# Substitutions in a minibinder designed against the acetyltransferase YjaB

The target is peptidyl-lysine N-acetyltransferase YjaB from Mucispirillum: MNISVNMQTGNYINYMIQRYIQSDYSPLIEIWKQSVIHTHDFLSKEDYELILSKLPEYFSSVDMYVYRKESRIAAFMGVSGNKMEMLFCHPDYIRQGIGSSMVKYAVQFLNIKYIDVNEQNNKAVEFYKSQGFIVIGRQAHDAFGYNMLHLMYSE

The starting design is a 66-residue minibinder: MDYTDEEILEIVAKQRKDNIVDGELILFFPLPDPDSPVVLVLGVDEDISDEELVRIVREAYREAQQ

Predicted structure:
């Protein structure tokens, strides 16, 4: 019998949202790699490697936050002003409400209003719409030639 | 923990309307550290009693301080 009584009564397991620190770098790179493999199958191998090489620059250009479950980082986001520039969740932690928690925190505590998402990333588009974002525009080509949707929090 | 029961429930009430995900209430409790804020994130049943909620918040806060 696989009884998870503590897990049911313990739906209050401690998670923390914290600012990024330098020792988080390698775990965050691994999260990005694992997430992108599962969510961005439209990226060419060349674009994947180019974006990967630019992650240090991207991480240093925004305010980074990590979602920590015990000793492991489950997700991270980067924000700049009122825009969420990135949100990645490790595939081992998907569908546990972590993405929703990060977005709710960003909207409610960081005053986030805007997100850009690749039009081809259908799951992310559906996710952000479910979080109260609406499409307000499109950009035909981003820096890598992919179409982008501009979303705005409407609630 | 410095929060009274009433303060805990007030923080929860401010968040309850917008923080229900699939029957789970997601709560954010900032911990004291203005230079490196840590935010405690709790998932509880949305129909949890006030008494049980306060107990869970206090327990999670103690664990986060360790």
């Amino acid at each position: 019998m696989n009884i998870s009584v503590n897990m049911q009564t313990g739906n209050y397991i401690n998670y923390m949202i914290q600012r990024y620190i330098q020792s988080d770098y390698s775990p965050l790179i691994e999260i990005w790699k694992q997430s992108v493999i599962h969510t961005h199958d439209f990226l060419s191998k060349e674009d994947y490697e180019l974006i990967l090489s630019k992650l240090p620059e991207y991480f240093s250009s925004v305010d980074m936050y990590v979602y920590r479950k015990e000793s492991r980082i489950a997700a991270f986001m980067g924000v700049s002003g009122n825009k969420m520039e990135m949100l990645f969740c490790h595939p081992d932690y998907i569908r546990q409400g972590i993405g929703s928690s990060m977005v709710k925190y960003a909207v409610q505590f960081l005053n986030i209003k805007y997100i850009d998402v690749n039009e081809q990333n259908n799951k992310a588009v559906e996710f952000y719409k479910s979080q109260g974002f609406i499409v307000i525009g499109r950009q035909a080509h981003d820096a890598f030639g992919y179409n982008m949707l501009h979303l705005m929090y409407s609630e | 923990m410095d929060y009274t029961d009433e303060e805990i429930l007030e923080i929860v009430a401010k968040q309850r309307k917008d923080n229900i995900v699939d029957g789970e209430l997601i709560l954010f409790f900032p911990l004291p550290d203005p230079d490196s804020p840590v935010v405690l994130v709790l998932g509880v049943d949305e129909d949890i009693s006030d008494e049980e909620l306060v107990r869970i918040v206090r327990e999670a806060y103690r664990e986060a301080q360790q």

The site comprises a target strand running from Tyr15 to Arg19, the loop before it, and a helix bearing Ser101, Lys104, Tyr105, Gln108 and Phe109. The binder's second strand pairs with the target strand, while its first strand faces the helix. All structures and outcomes here come from computational prediction, and real binding may differ.

Every substitution is in the binder. Each design is compared with the parent sequence, meaning the best one up to that point.

## 1. Phenylalanine 28 to methionine

Phe28, on the binder's first strand, lies against target Ile17, Ser101, Lys104, Tyr105 and Phe109. With methionine here, the binder is predicted to hold the target more loosely, and the parent sequence stays. No reliable pose emerges. Methionine is also nonpolar, but its flexible, unbranched chain may fit this patch less well.

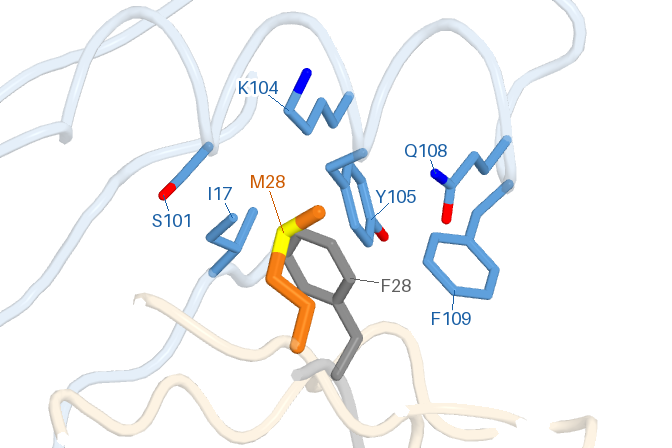
Phenylalanine 28 to methionine near target Ile17, Tyr105 and Phe109, with the old side chain gray, the new one orange and target residues blue. Only one of the repeated predictions is pictured each time, with dashes for its possible hydrogen bonds; a bond that most other predictions lack is treated as absent in the text.

## 2. Glycine 43 to glutamate and valine 44 to proline

Both residues lie on the binder's second strand and only graze target Asn11 and Tyr12. The pair is expected to weaken binding and is dropped. The binder's placement becomes uncertain. Either the added charge or proline's restricted backbone could disturb the strand.

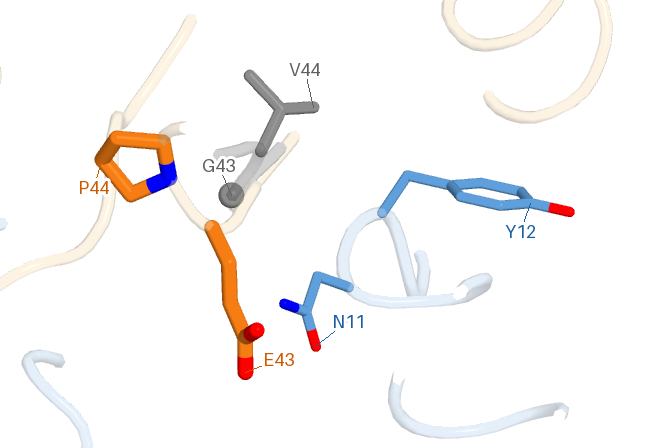
Glycine 43 to glutamate and valine 44 to proline, overlaid on the parent pose near target Asn11 and Tyr12.

## 3. Valine 41 to tyrosine

Binder Val41 hydrogen-bonds backbone to backbone with target Tyr15 and nestles among Tyr15, Ile17 and Tyr67. The prediction rates this substitution detrimental, so valine stays. No dependable pose is found, possibly because a large ring crowds a space that suits a small, branched side chain.

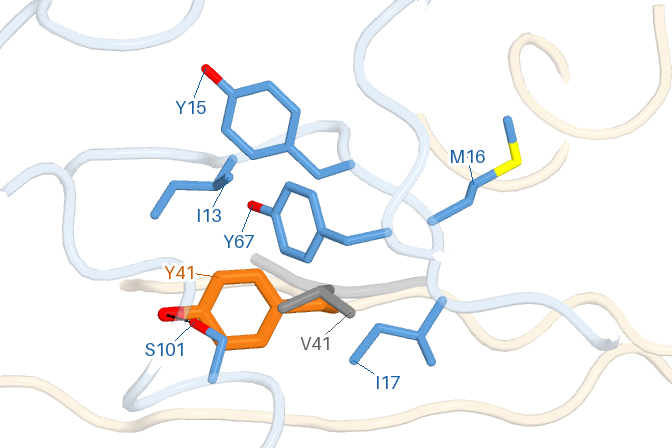
Valine 41 to tyrosine beside target Tyr15, Ile17 and Tyr67.

## 4. Phenylalanine 28 to glutamine and valine 39 to isoleucine

Binder Phe28 covers the patch around target Tyr105. On the second strand, Val39 touches the same tyrosine and pairs with the backbone of target Ile17. Introduced together, the substitutions are predicted to impair binding, and neither is kept. The modelled pose is unreliable. A polar amide on a largely nonpolar patch is a plausible cause, though the bulkier isoleucine may contribute.

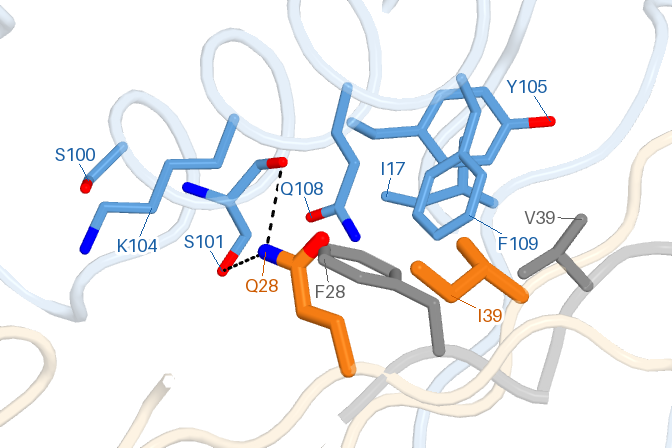
Phenylalanine 28 to glutamine and valine 39 to isoleucine near target Ile17, Tyr105 and Phe109.

## 5. Phenylalanine 28 to tyrosine

This substitution adds a hydroxyl to the binder ring that sits between target Ile17 and the helix. The design is predicted to bind more loosely, so phenylalanine remains. With no trustworthy pose, the cause is uncertain, but the hydroxyl may lack room or a hydrogen-bond partner.

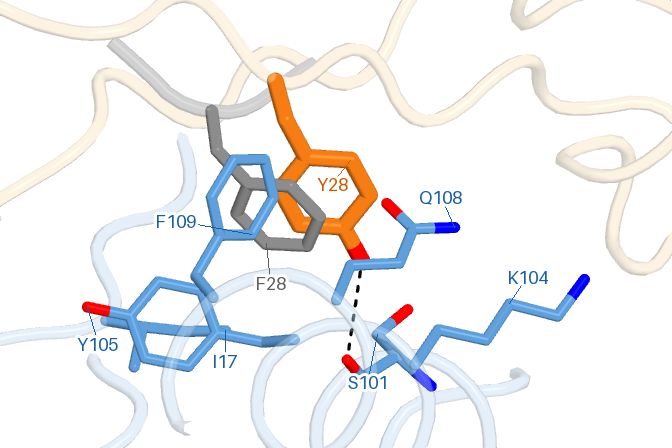
Phenylalanine 28 to tyrosine near target Ile17, Lys104, Tyr105 and Phe109.

## 6. Valine 39 to aspartate and glutamate 59 to arginine

Binder Val39 pairs with target Ile17 and rests on Tyr105, while Glu59, in the binder's second helix, brushes target Tyr12. The combination is expected to weaken binding and is set aside. It yields no well-defined pose. Aspartate favors strands less than valine does and brings charge to a nonpolar contact, but its effect cannot be separated from the arginine's.

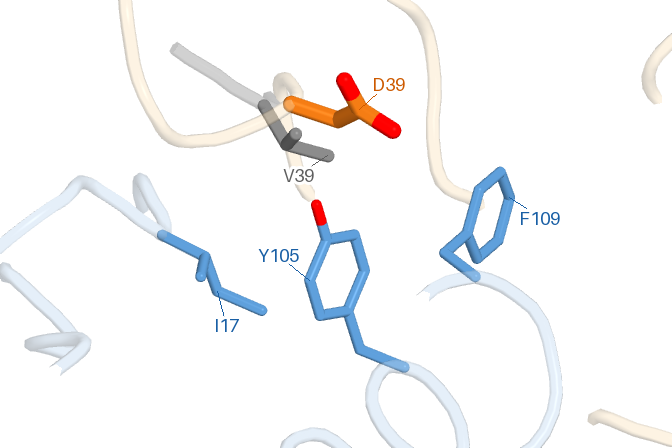
Valine 39 to aspartate, overlaid on the parent pose near target Ile17, Tyr105 and Phe109.

## 7. Leucine 40 to phenylalanine

Leu40, on the binder's second strand, makes only glancing contact with target Asn14 and Tyr15. The computed verdict is detrimental, and leucine is retained. No pose can be trusted, and such light original contacts do not explain the loss.

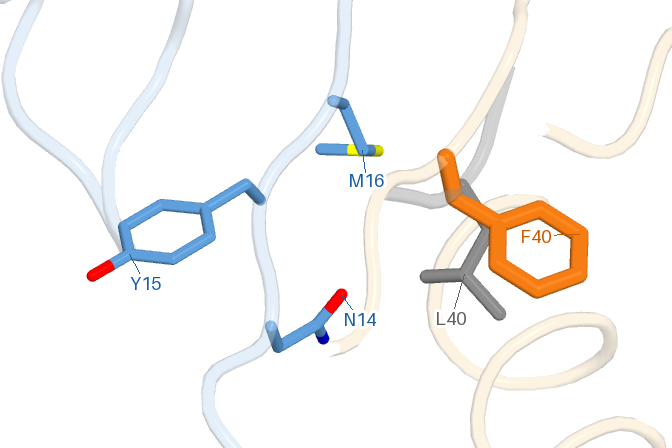
Leucine 40 to phenylalanine near target Asn14, Tyr15 and Met16.

## 8. Glutamate 59 to leucine

Binder Glu59 sits at the rim of the interface, just reaching target Tyr12. Introducing leucine has essentially no predicted effect on binding, and the parent sequence is unchanged. Leucine reaches Tyr12 just as faintly, which suggests that neither side chain contributes much.

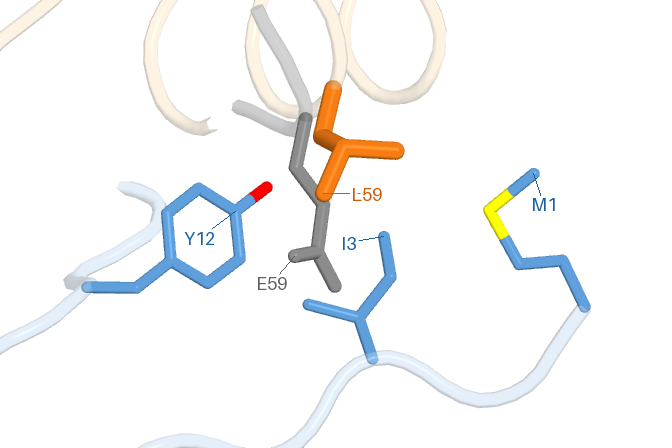
Glutamate 59 to leucine near target Met1, Ile3 and Tyr12.

## 9. Phenylalanine 28 to glutamate and alanine 64 to methionine

Binder Phe28 contacts target Ile17 and the helix face, while Ala64, in the binder's second helix, grazes target Met16. This design is predicted to bind more loosely and is not kept. Its pose is unresolved. Burying a carboxylate is probably costly even with target Lys104 nearby, although the methionine is not tested alone.

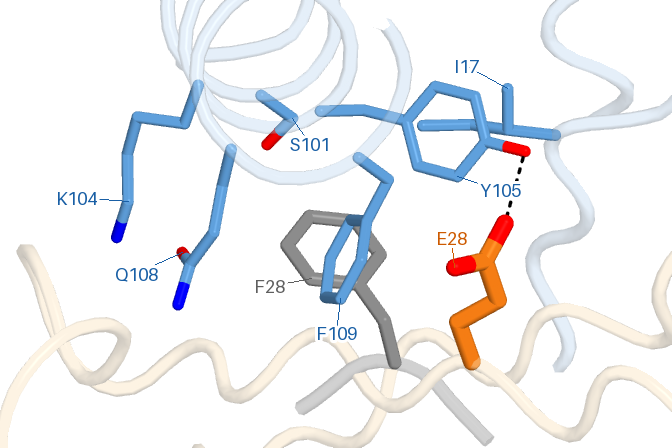
Phenylalanine 28 to glutamate near target Ile17, Lys104, Tyr105 and Phe109.

## 10. Glycine 43 to isoleucine

Binder Gly43 has no side chain and scarcely meets target Asn11 and Tyr12. The substitution is expected to improve binding greatly, and this design becomes the parent sequence.

Ile43 forms a backbone-to-backbone hydrogen bond with target Ile13 and lies against Tyr15. Elsewhere, binder Ile26 gains contact with target Lys104, and binder Leu42 with target Asn14. Replacing flexible glycine with a nonpolar, strand-favoring residue probably extends the pairing while burying more surface.

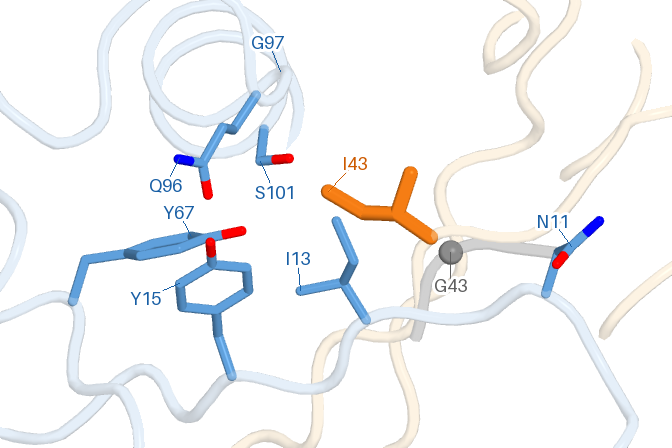
Glycine 43 to isoleucine among target Ile13, Tyr15, Tyr67 and Gly97.

## 11. Glutamine 15 to asparagine

Gln15, in the binder's first helix, lightly touches target Phe109. The shorter amide is rated detrimental in the prediction, so glutamine stays. Asn15 grazes target Gln108 instead, a shift too small to explain the result. Asparagine's lower helix propensity may be responsible.

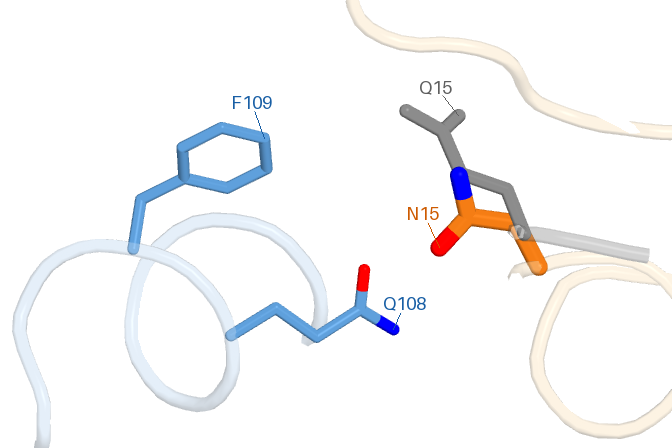
Glutamine 15 to asparagine near target Gln108 and Phe109.

## 12. Isoleucine 43 to leucine and glutamate 52 to aspartate

Binder Ile43 pairs with target Ile13 and contacts Tyr15, while Glu52, in the binder's second helix, hydrogen-bonds to target Thr9. Together, the substitutions leave predicted binding about the same, and they are not adopted.

Leu43 preserves both of isoleucine's interactions, Asp52 has no stable target contact, and binder Ala64 now meets target Met16. Position 43 appears to accept either aliphatic side chain, and the Thr9 bond seems dispensable, unless opposing effects cancel.

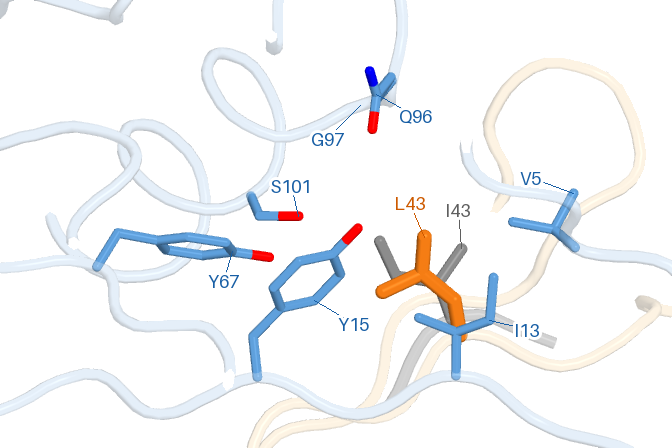
Isoleucine 43 to leucine among target Ile13, Tyr15, Tyr67 and Gly97.

## 13. Aspartate 18 to tryptophan and alanine 60 to serine

Asp18, in the binder's first helix, hydrogen-bonds through its backbone to target Lys104. Ala60, in the second helix, skims target Asn14. The design is predicted to bind more loosely and is discarded.

Trp18 keeps the backbone bond and reaches target Glu155, Ser60 hydrogen-bonds to target Asn14, and binder Ile43 gains contact with target Gly97. These additions do not account for the outcome, and they show that more contacts need not mean stronger predicted binding.

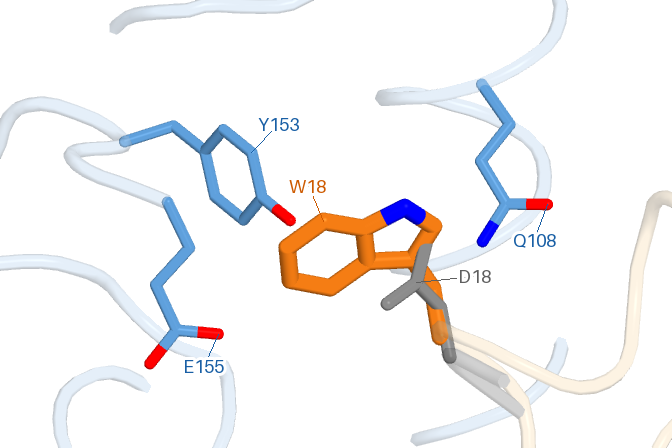
Aspartate 18 to tryptophan near target Gln108, Tyr153 and Glu155.

## 14. Arginine 16 to alanine and isoleucine 43 to glutamate

Arg16, in the binder's first helix, has no persistent target contact, whereas Ile43 engages target Ile13 and Tyr15. The pair is expected to weaken binding severely, so the parent sequence stands. No reliable pose remains. Glutamate is the likelier cause, since it puts charge in place of a nonpolar contact, though losing arginine could affect the binder's fold.

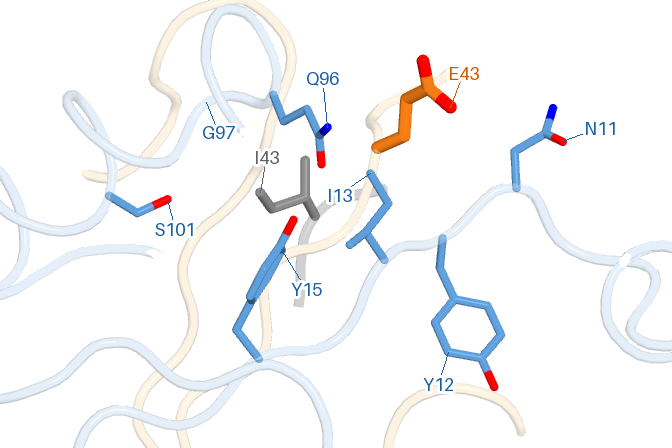
Isoleucine 43 to glutamate, overlaid on the parent pose near target Ile13, Tyr15 and Gly97.

## 15. Isoleucine 26 to threonine and valine 39 to aspartate

Ile26, on the binder's first strand, rests on target Ser101 and Lys104. Binder Val39 pairs with target Ile17 and touches Tyr105. The predicted verdict is strongly detrimental, and both substitutions are dropped.

Thr26 only brushes Ser101, and binder Asp18 loses its backbone bond to Lys104. Asp39 keeps valine's interactions and adds a hydrogen bond to Tyr105. That bond probably cannot repay the combined cost of lost packing and a partly buried charge.

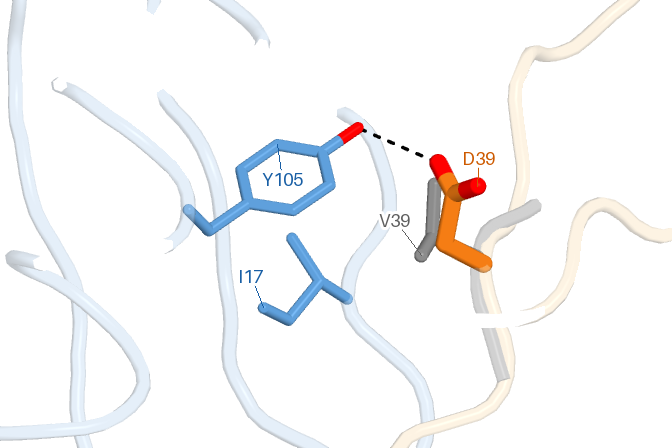
Valine 39 to aspartate beside target Ile17 and Tyr105.

## 16. Serine 36 to glycine and valine 38 to serine

Both residues sit in the loop before the binder's second strand. Ser36 makes no lasting target contact, and Val38 lies against target Met16 and Gln18. Introduced together, the substitutions are predicted to improve binding, and both enter the parent sequence.

Gly36 likewise has no stable contact, while Ser38 hydrogen-bonds to Gln18. Binder Leu31 and Leu40 now touch target Met16, and binder Pro37 meets target Arg19, although Ile43 loses its contact with target Tyr15. Smaller residues may let the loop settle more favorably, but neither can be credited alone.

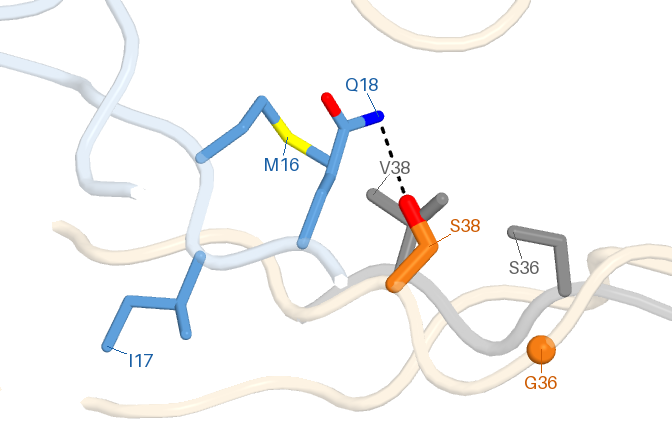
Serine 36 to glycine and valine 38 to serine near target Met16, Ile17 and Gln18.

## 17. Proline 37 to asparagine and isoleucine 43 to proline

Binder Pro37 rests on target Arg19 from the loop, and Ile43 pairs with the backbone of target Ile13. This design is predicted to bind far more loosely and is not carried forward.

The pose shifts, leaving Asn37 grazing target Ile17, Gln18 and Arg19, and Pro43 grazing Tyr15. Binder Val21, Phe28 and Val41 gain contacts, but Ile26 comes away from target Ser100, Ser101 and Lys104. Proline has no backbone NH and probably disrupts the strand pairing, though the loop substitution may also matter.

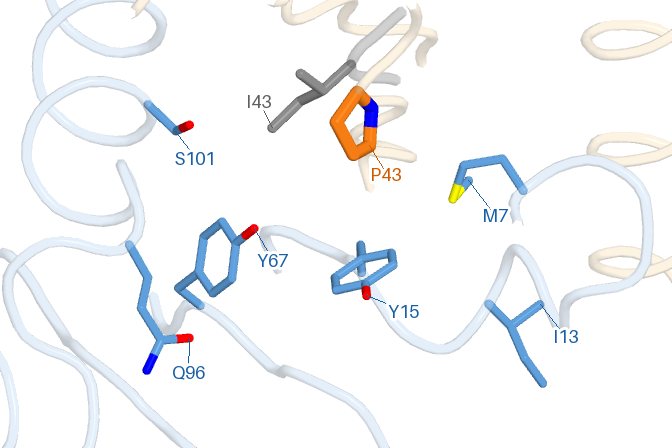
Isoleucine 43 to proline near target Ile13, Tyr15 and Tyr67.

## 18. Phenylalanine 28 to leucine and valine 44 to leucine

Binder Phe28 now contacts target Ser101, Lys104, Tyr105 and Phe109, while Val44 skims target Asn11 and Tyr12. The pair is expected to improve binding, and both substitutions are kept.

Leu28 retains all but the Ser101 contact, and Leu44 has no consistent target partner. Binder Pro37 trades its contact with target Arg19 for a backbone hydrogen bond to Tyr105, and binder Val39 gains packing with target Ile17 and Phe109. The binder's Ser38 bond to Gln18 and Leu40 contact with Met16 disappear. A compact, branched leucine at 28 may let neighboring residues approach more closely, but its effect is not isolated from that of Leu44.

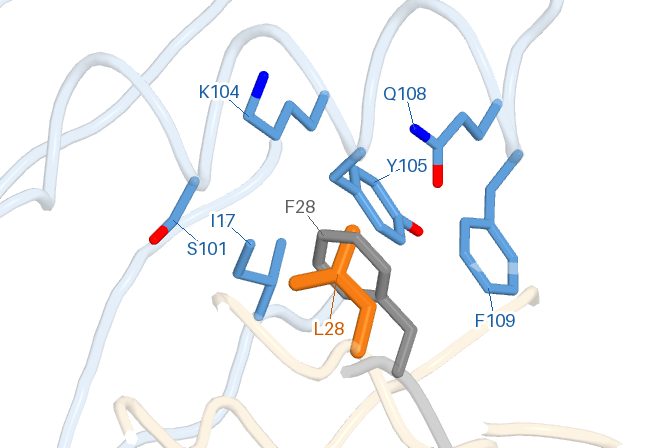
Phenylalanine 28 to leucine near target Lys104, Tyr105 and Phe109.

## What the predictions favor against this target

Design 18 is the best overall, with a confidently modelled interface and far better predicted binding than the start. It carries Leu28, Gly36, Ser38, Ile43 and Leu44.

Its sequence is: MDYTDEEILEIVAKQRKDNIVDGELILLFPLPDPDGPSVLVLILDEDISDEELVRIVREAYREAQQ

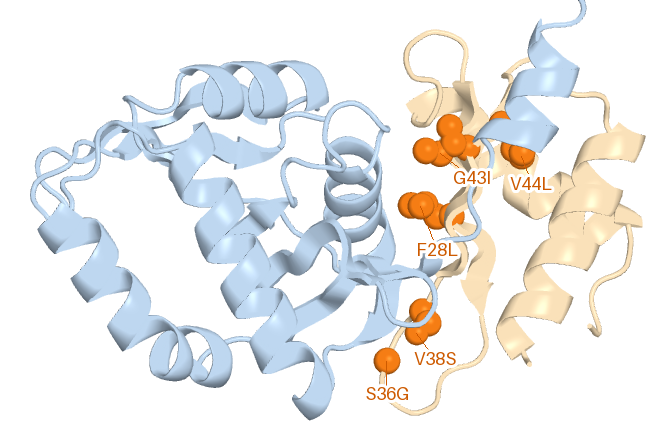
The final complex, with the target pale blue, the binder pale orange and side chains that differ from the start shown as orange spheres.

The predictions favor a binder strand that pairs with the target's own. Binder Val39 and Val41 bond to the backbones of target Ile17 and Tyr15, and small, branched, nonpolar side chains suit both positions. Position 43 favors isoleucine, with leucine apparently comparable. In the final model, Ile43 contacts target Gly97, and its earlier bond to Ile13 is no longer evident.

Against the target helix, the predictions favor nonpolar packing from binder Ile26 and Leu28, flanked by hydrogen bonds from binder Asp18, Asn19 and Pro37 to target Lys104, Gln108 and Tyr105, respectively. Binder Leu31 covers target Met16, Leu42 and Ile56 cover target Tyr12, and the loop does well with small residues at 36 and 38.

Larger aromatic rings at binder positions 40 and 41, methionine or tyrosine at 28, and asparagine at 15 are each disfavored. On the less direct evidence of paired substitutions, the predictions also argue against polar or charged side chains at 26, 28, 39 and 43, and against proline at 43 or 44.